The target was a DNA ligase from an unclassified Caudoviricetes phage, possibly a single domain of it: MAQRTLFSRPSGPKVSKPIKRRPKVQLDREVLELINRRQRQILVHSNLYYRQNVNLITDAQYDRWSHQLYDLIQDHPKEFRKSAWYEAFRTFDGNTGMGLPYTDPWVEGTATHLLKISGGQPT

The starting binder was a nanobody, numbered sequentially here: QVQLQESGGGLVQAGGSLRLSCAASGNTSSILVMGWYRQAPGKEREFVAGISSVGTNYADSVKGRFTISRDNAKNTVYLQMNSLKPEDTAVYYCAAVDEDNFKAYWGQGTQVTVSS

This is the structural model for those sequences.
């Protein structure tokens, strides 16, 4: 075990440049995008189900996405905190969309657009 | 990221049949719904038929005459149009909505002309 007093810093000294990222800025972009996608999907299909009495996916598919989103939130807290619907999903348990903000104007507009394309009728 | 290509339009006599096809390419695994719209000159574009994983829907004016179907292996949606009437004359558009962003995609349209 040789000990040398070396000035071998791994790199040059810090330079006066803007902070590029916090140390945890290494977000998994694919995971973040997946969380955002599942949030949108759960919100839109909850609106269709609870507000419009229409389904465009099966119950099994909705449940699968709900469970996946719950797992993603638990496994990836850094990405979840950066997600578009973070506040809405903080207490989400993966079981139901009933307490989610599926009446948000974007969600309702999106769900209504889907009904127009699919030929569904709000009841 | 989804491209739609219609085909099968043309001229047909009243009472005849046509089958339209809409081939999807690109990120087709994310398609939530597909459907057909039509637009006659001077009219608004109107819904004709739609298909999703939970079933099909039809405009009242085409029920019993038109059938929408999907071939998942070919990523293609069909519109079988039977008992055609002059009122069915229009440009027929295929549409799809993806489940990732709920973005709508439209084809270029195919002309269907039903002569008396």
């Amino acid at each position: 075990m040789a000990q040398r007093t070396l000035f071998s810093r791994p790199s040059g000294p810090k330079v006066s440049k803007p902070i590029k990222r916090r140390p945890k800025v290494q977000l998994d972009r694919e995971v973040l995008e997946l969380i955002n996608r599942r949030q949108r999907q759960i919100l839109v299909h909850s609106n269709l189900y609870y507000r419009q009495n229409v389904n465009l996916i099966t119950d099994a598919q909705y449940d699968r996405w709900s469970h996946q989103l719950y797992d993603l939130i638990q496994d990836h807290p850094k990405e979840f905190r950066k997600s578009a619907w973070y506040e809405a999903f903080r207490t989400f348990d993966g079981n139901t969309g009933m307490g989610l903000p599926y009446t948000d104007p974007w969600v309702e507009g999106t769900a209504t657009h889907l009904l127009k394309i699919s030929g569904g009728q709000p009841t | 990221q989804v491209q739609l290509q219609e085909s099968g339009g043309g001229l047909v006599q009243a009472g005849g049949s046509l089958r339209l096809s809409c081939a999807a390419s690109g990120n087709t695994s994310s398609i939530l719904v597909m459907g057909w719209y039509r637009q006659a000159p001077g009219k608004e574009r109107e819904f004709v038929a739609g298909i999703s994983s939970v079933g099909t829907n039809y405009a009242d004016s085409v029920k019993g005459r038109f059938t929408i179907s999907r071939d998942n292996a070919k990523n293609t949606v069909y519109l079988q149009m039977n008992s055609l009437k002059p009122e069915d004359t229009a440009v027929y558009y295929c549409a799809a909505v993806d489940e990732d962003n709920f973005k709508a995609y439209w084809g270029q349209g195919t002309q269907v002309t039903v002569s008396s």

All structures and effects on binding are computed estimates, untested by experiment.

In the first round, with G50T and F102G in place, the binder appeared in the prediction to underperform the reference, the best design so far. Phe102, in the binder's CDR3, had packed against the target's Arg40, Gln41, Val44, Thr110 and Leu114, whereas glycine, having no side chain, made only glancing contacts. In CDR2, Thr50 gained a hydrogen bond to the backbone of target Ser118. Losing the ring was a plausible cost, but the pair could not separate the two effects.

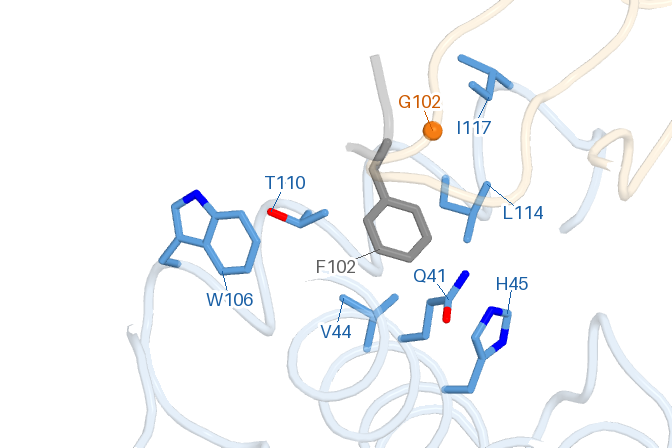
F102G is shown with the old side chain in gray, the new in orange, and target residues including Val44, Thr110 and Leu114 in blue. Here and below, any dashes link polar atoms that lie close in one sampled model; the discussion ignores those that don't recur across predictions.

The F102R variant was predicted to bind far worse than the reference. No reliable bound structure emerged, leaving its contacts unknown. A flexible, positively charged side chain probably suited neither the nonpolar Val44 and Leu114 of the target nor its similarly charged Arg40.

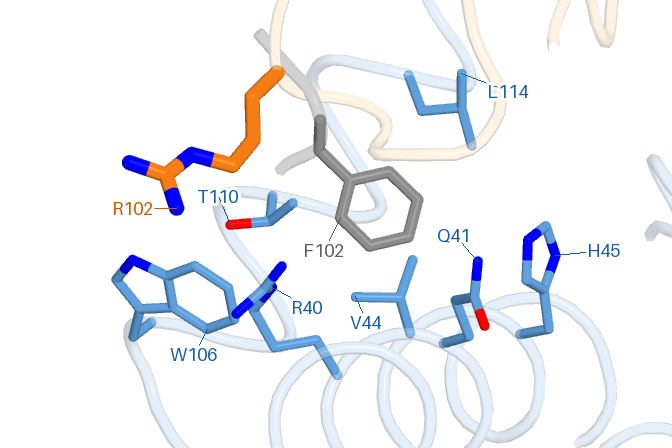
F102R is shown with target Arg40, Val44 and Leu114.

In modeled binding, F102W left the binder roughly on par with the reference. Tryptophan kept all five partners of the phenylalanine and also reached the target's Trp106, while a few hydrogen bonds changed elsewhere. The site seemed to accept a larger aromatic ring without rewarding it.

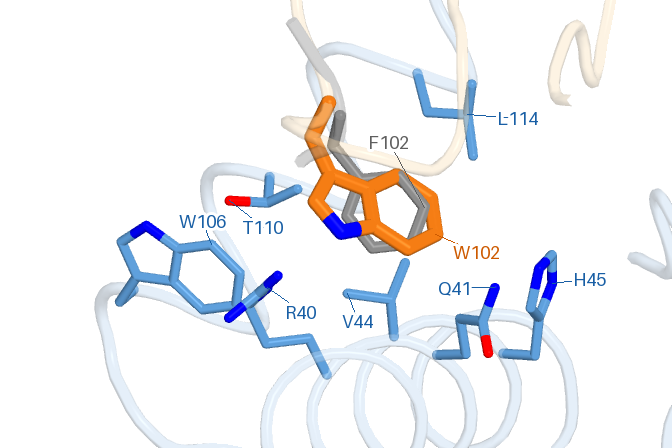
F102W is shown with target Val44, Trp106 and Leu114.

The replacement F102Y was predicted to preserve affinity. Tyrosine no longer packed on target Gln41 but retained the other four contacts, suggesting that the ring mattered more than that particular partner. The starting design remained the reference.

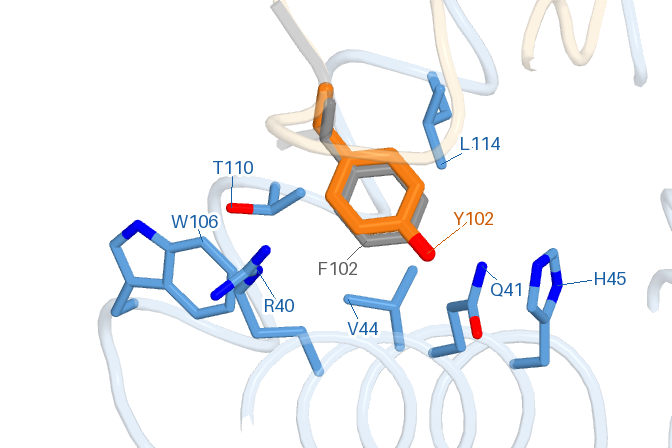
F102Y is shown with target Arg40, Gln41 and Val44.

With S52R in CDR2, the modeled binder fell short of the reference. Serine had only grazed target Leu56, and arginine packed against it, but the binder's neighboring Ser53 lost its hydrogen bond to the Leu56 backbone. The added bulk may have disturbed the fit between the two loops.

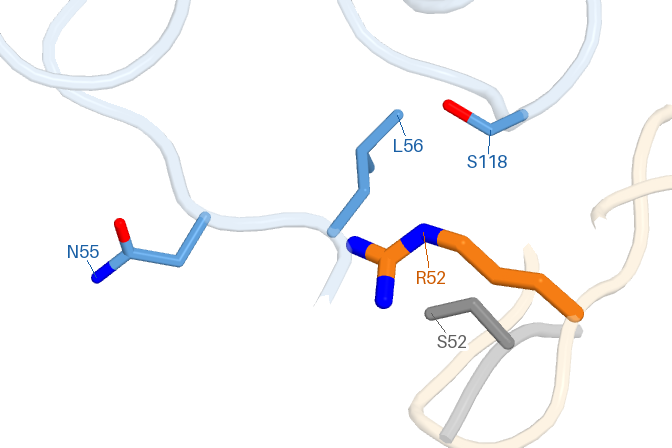
S52R is shown with target Asn55, Leu56 and Ser118.

The D100Q variant was expected to bind about as well as the reference and was not adopted. In CDR3, neutral glutamine gave up the aspartate's salt bridge with target Arg37, while keeping the packing on that residue and a hydrogen bond from its own backbone to Arg40. The charge pair apparently added little, as often happens where water competes for charged groups.

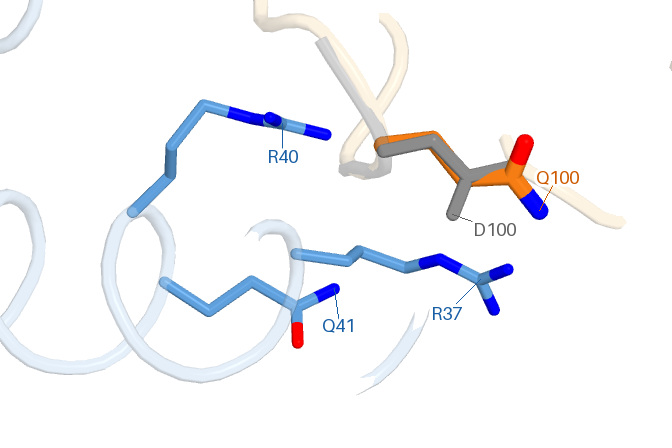
D100Q is shown with target Arg37, Arg40 and Gln41.

As for V54E, the prediction put it level with the reference, which stayed unchanged. This CDR2 valine lay against the target loop at Leu56, Ile57 and Thr58. Glutamate kept those contacts and added Asn55, so the position seemed open enough to tolerate a charge.

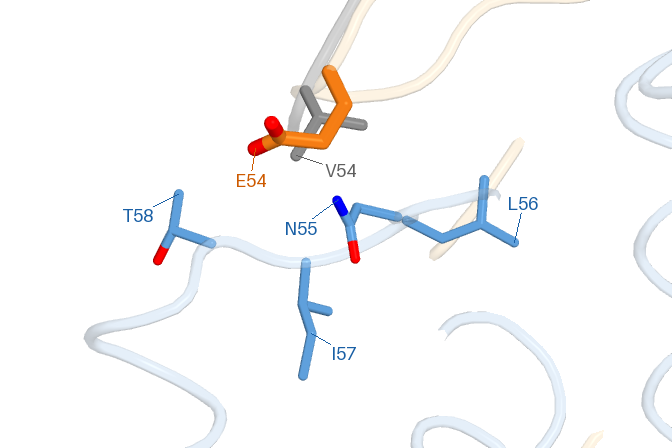
V54E is shown with the target loop from Asn55 to Thr58.

Together, M34V and V54T were predicted to enhance affinity, and this variant became the reference. Threonine resembles valine in shape but carries a hydroxyl. It formed a hydrogen bond to the backbone of target Asn55 and packed on Asn55, Leu56 and Ile57, though no longer on Thr58. In CDR1, Met34 had made no lasting target contact, and valine only brushed Ile117. The new bond was an attractive explanation, but neither replacement was tested alone.

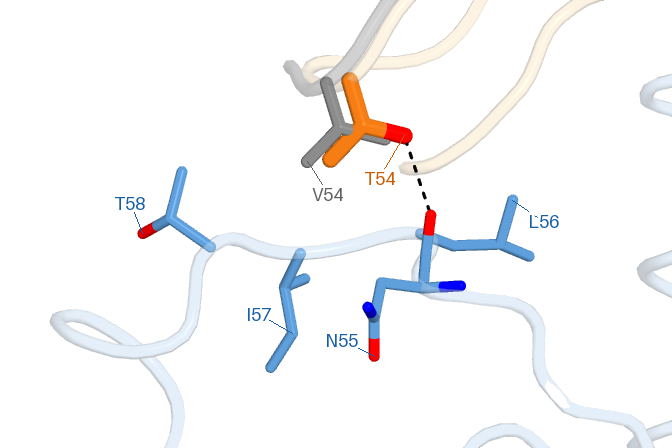
V54T is shown with target Asn55, Leu56 and Ile57.

With T54S in place, the binder was computed to fall far behind the new reference. Serine kept the hydrogen bond to target Asn55 but, lacking threonine's methyl group, lost the packing on Ile57. A hydroxyl seemed insufficient without enough side chain to rest against the loop.

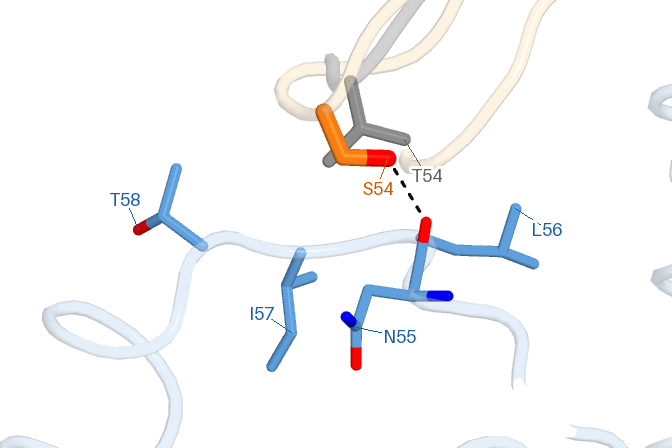
T54S is shown with target Asn55, Leu56 and Ile57.

The A104S variant was predicted to bind better and was carried forward as the reference. This CDR3 alanine had simply packed on target His113, whereas serine formed a hydrogen bond with it. A small hydroxyl probably satisfied the polar histidine while demanding little extra room.

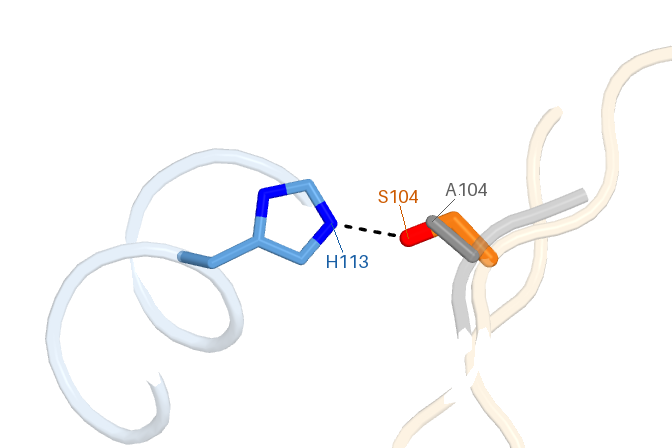
A104S is shown with target His113.

In predicted binding, S53T with V97I merely matched the reference, and neither was kept. Thr53 preserved the serine's hydrogen bond to the backbone of target Leu56. In CDR3, Ile97 retained the valine's packing on target Leu114 and Ile117 and added His113. Both conservative replacements apparently did the same jobs as before.

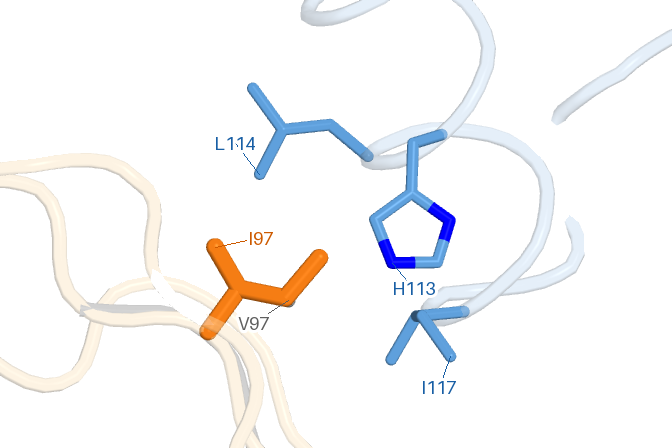
V97I is shown with target His113, Leu114 and Ile117.

G50T, this time alone, was predicted to reduce affinity. Where glycine had skimmed target Ile117 and Ser118, threonine packed on Ser118 and bonded to its backbone. Despite some other new contacts, the binder's Val33 lost its packing on both residues, and its framework Tyr37 lost a hydrogen bond to the backbone of target Lys116, as in the first round. Glycine probably left the space this helix end needed to settle against the binder.

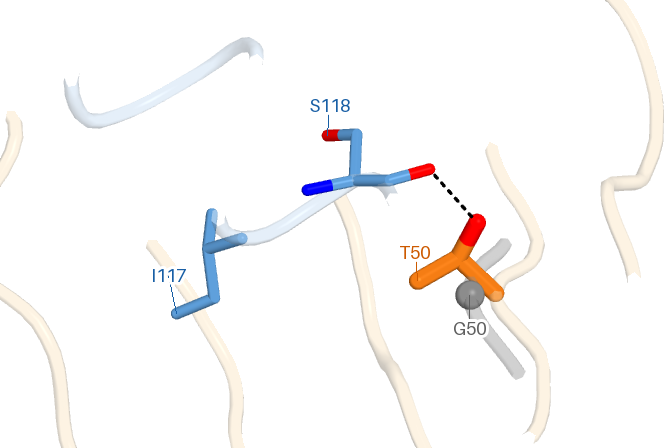
G50T is shown with target Ile117 and Ser118.

With E99Q and F102L in CDR3, the binder was expected to underperform the reference by a wide margin. Gln99 kept the glutamate's contacts with target Gln41 and Trp65 and added a hydrogen bond to His45. Leu102 lost its packing on Gln41. Elsewhere, the binder's Leu32 left target His45 and Leu114 for Ile57, and its Asn101 lost a hydrogen bond to Arg40. This round alone could not apportion the loss.

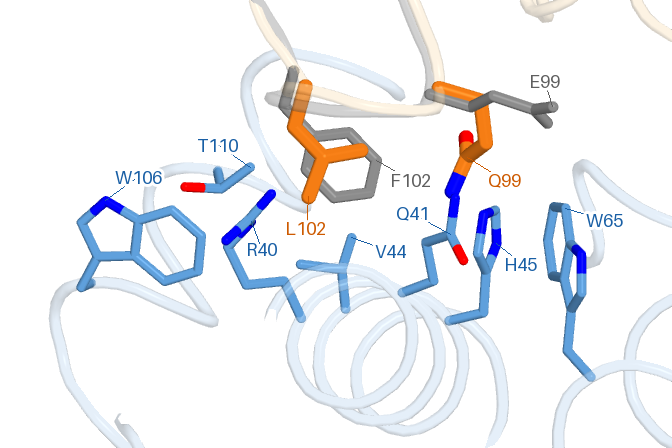
F102L and E99Q are shown with target Gln41, Val44, His45 and Trp65.

The variant combining S52G and T54I was predicted to bind worse than the reference. Gly52 gave up the serine's light contact with target Leu56. Ile54 packed along the loop from Asn55 to Thr58 but could not form threonine's hydrogen bond. That fitted a preference for both packing and a hydroxyl at position 54, although the glycine may also have contributed.

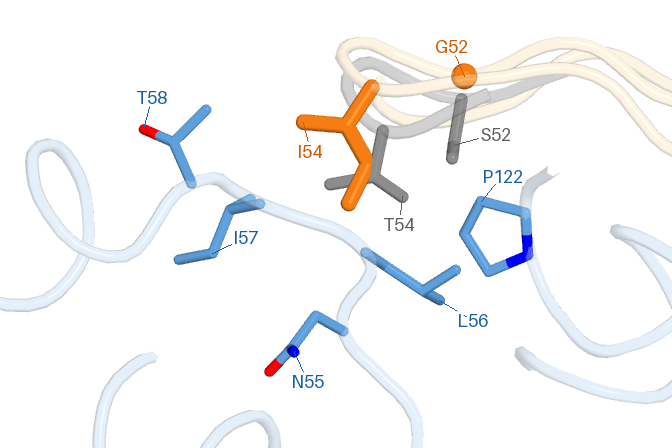
T54I and S52G are shown with target Asn55, Leu56, Ile57 and Thr58.

In modeled binding, N101Y made the binder superior to the reference, which it replaced. This CDR3 asparagine had formed a hydrogen bond with target Arg40. Tyrosine instead packed on Arg40 and reached Glu33 with a hydrogen bond. Aromatic rings sit well against arginine, and engaging two residues on one helix probably explained the gain.

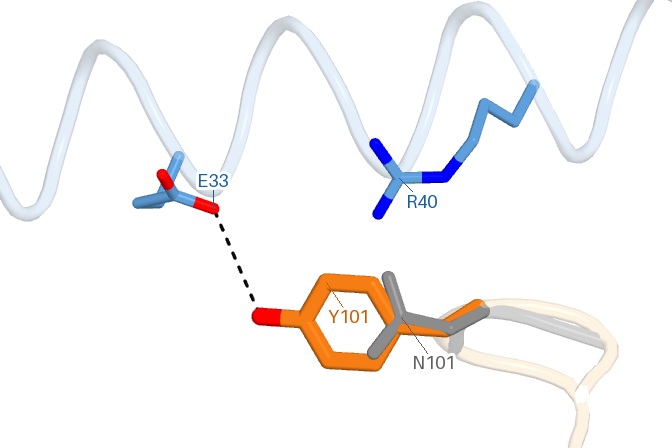
N101Y is shown with target Glu33 and Arg40.

S104Y was predicted to lower affinity relative to that reference. Tyrosine packed on target His113 but lost the serine's hydrogen bond, and the binder's Val33 lost contact with target Leu114. As with the original alanine, packing on this histidine seemed less valuable than bonding to it.

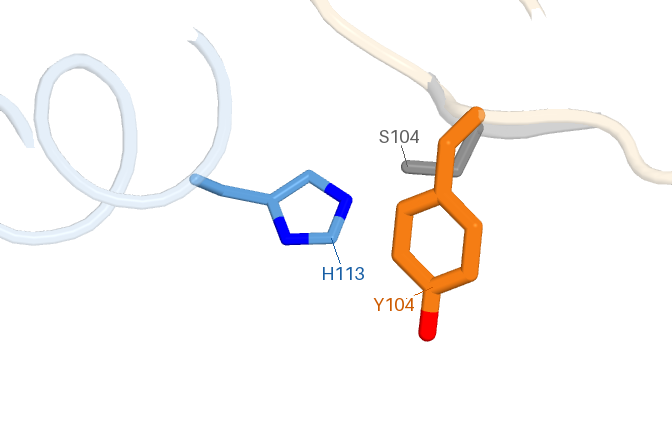
S104Y is shown with target His113.

With F102L alone, the binder was computed to trail the reference badly, so this replacement could have accounted for the earlier loss alongside E99Q. Leucine kept four of the five target partners and missed Gln41, but tyrosine had done the same without penalty, so that contact did not explain the result. The binder's Tyr101 also lost its bond to target Glu33. A broad, flat ring may have held CDR3 in place in a way that branched leucine could not.

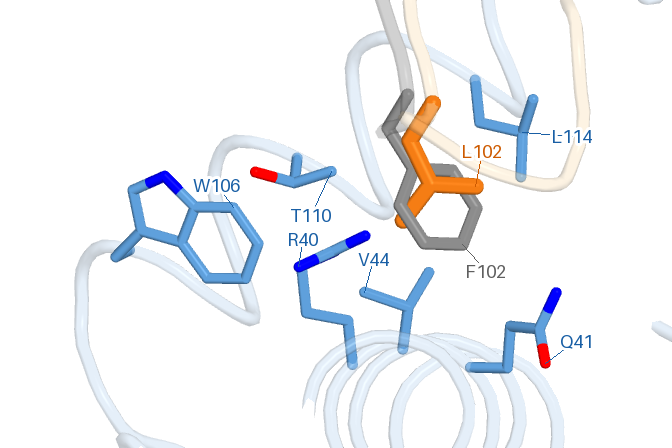
F102L is shown with target Arg40, Gln41, Val44 and Leu114.

The best design overall carried M34V, V54T, N101Y and A104S. It had a confidently modeled interface and was predicted to bind far better than the starting nanobody: QVQLQESGGGLVQAGGSLRLSCAASGNTSSILVVGWYRQAPGKEREFVAGISSTGTNYADSVKGRFTISRDNAKNTVYLQMNSLKPEDTAVYYCAAVDEDYFKSYWGQGTQVTVSS

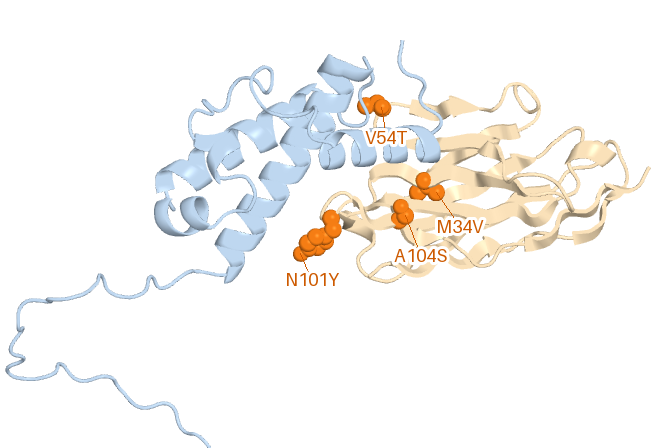
The final complex is shown with the target in pale blue, the binder in pale orange, and the side chains that differ from the start as orange spheres.

Above all, the predictions favored an aromatic ring at binder position 102, against the target patch formed by Arg40, Val44, Thr110 and Leu114. Phenylalanine, tyrosine and tryptophan all served, while leucine and arginine fared very poorly. Around that anchor, they favored tyrosine at 101 to span target Glu33 and Arg40, and a small hydrogen-bonding serine at 104 for target His113. The charge at binder position 100 appeared dispensable.

At the target's Asn55 to Ile57 loop, the models preferred threonine at binder position 54, which combined packing with a bond to the backbone, and accepted serine or threonine at 53. The target's helix end around Leu114, Ile117 and Ser118 rested on the binder's Val33, Tyr37, Phe47, Val97 and Trp106, a largely nonpolar surface that was mostly left unvaried. The predictions argued against trimming Thr54 to serine, and against added bulk at positions 50, 52 and 104, where new contacts came at the expense of existing ones.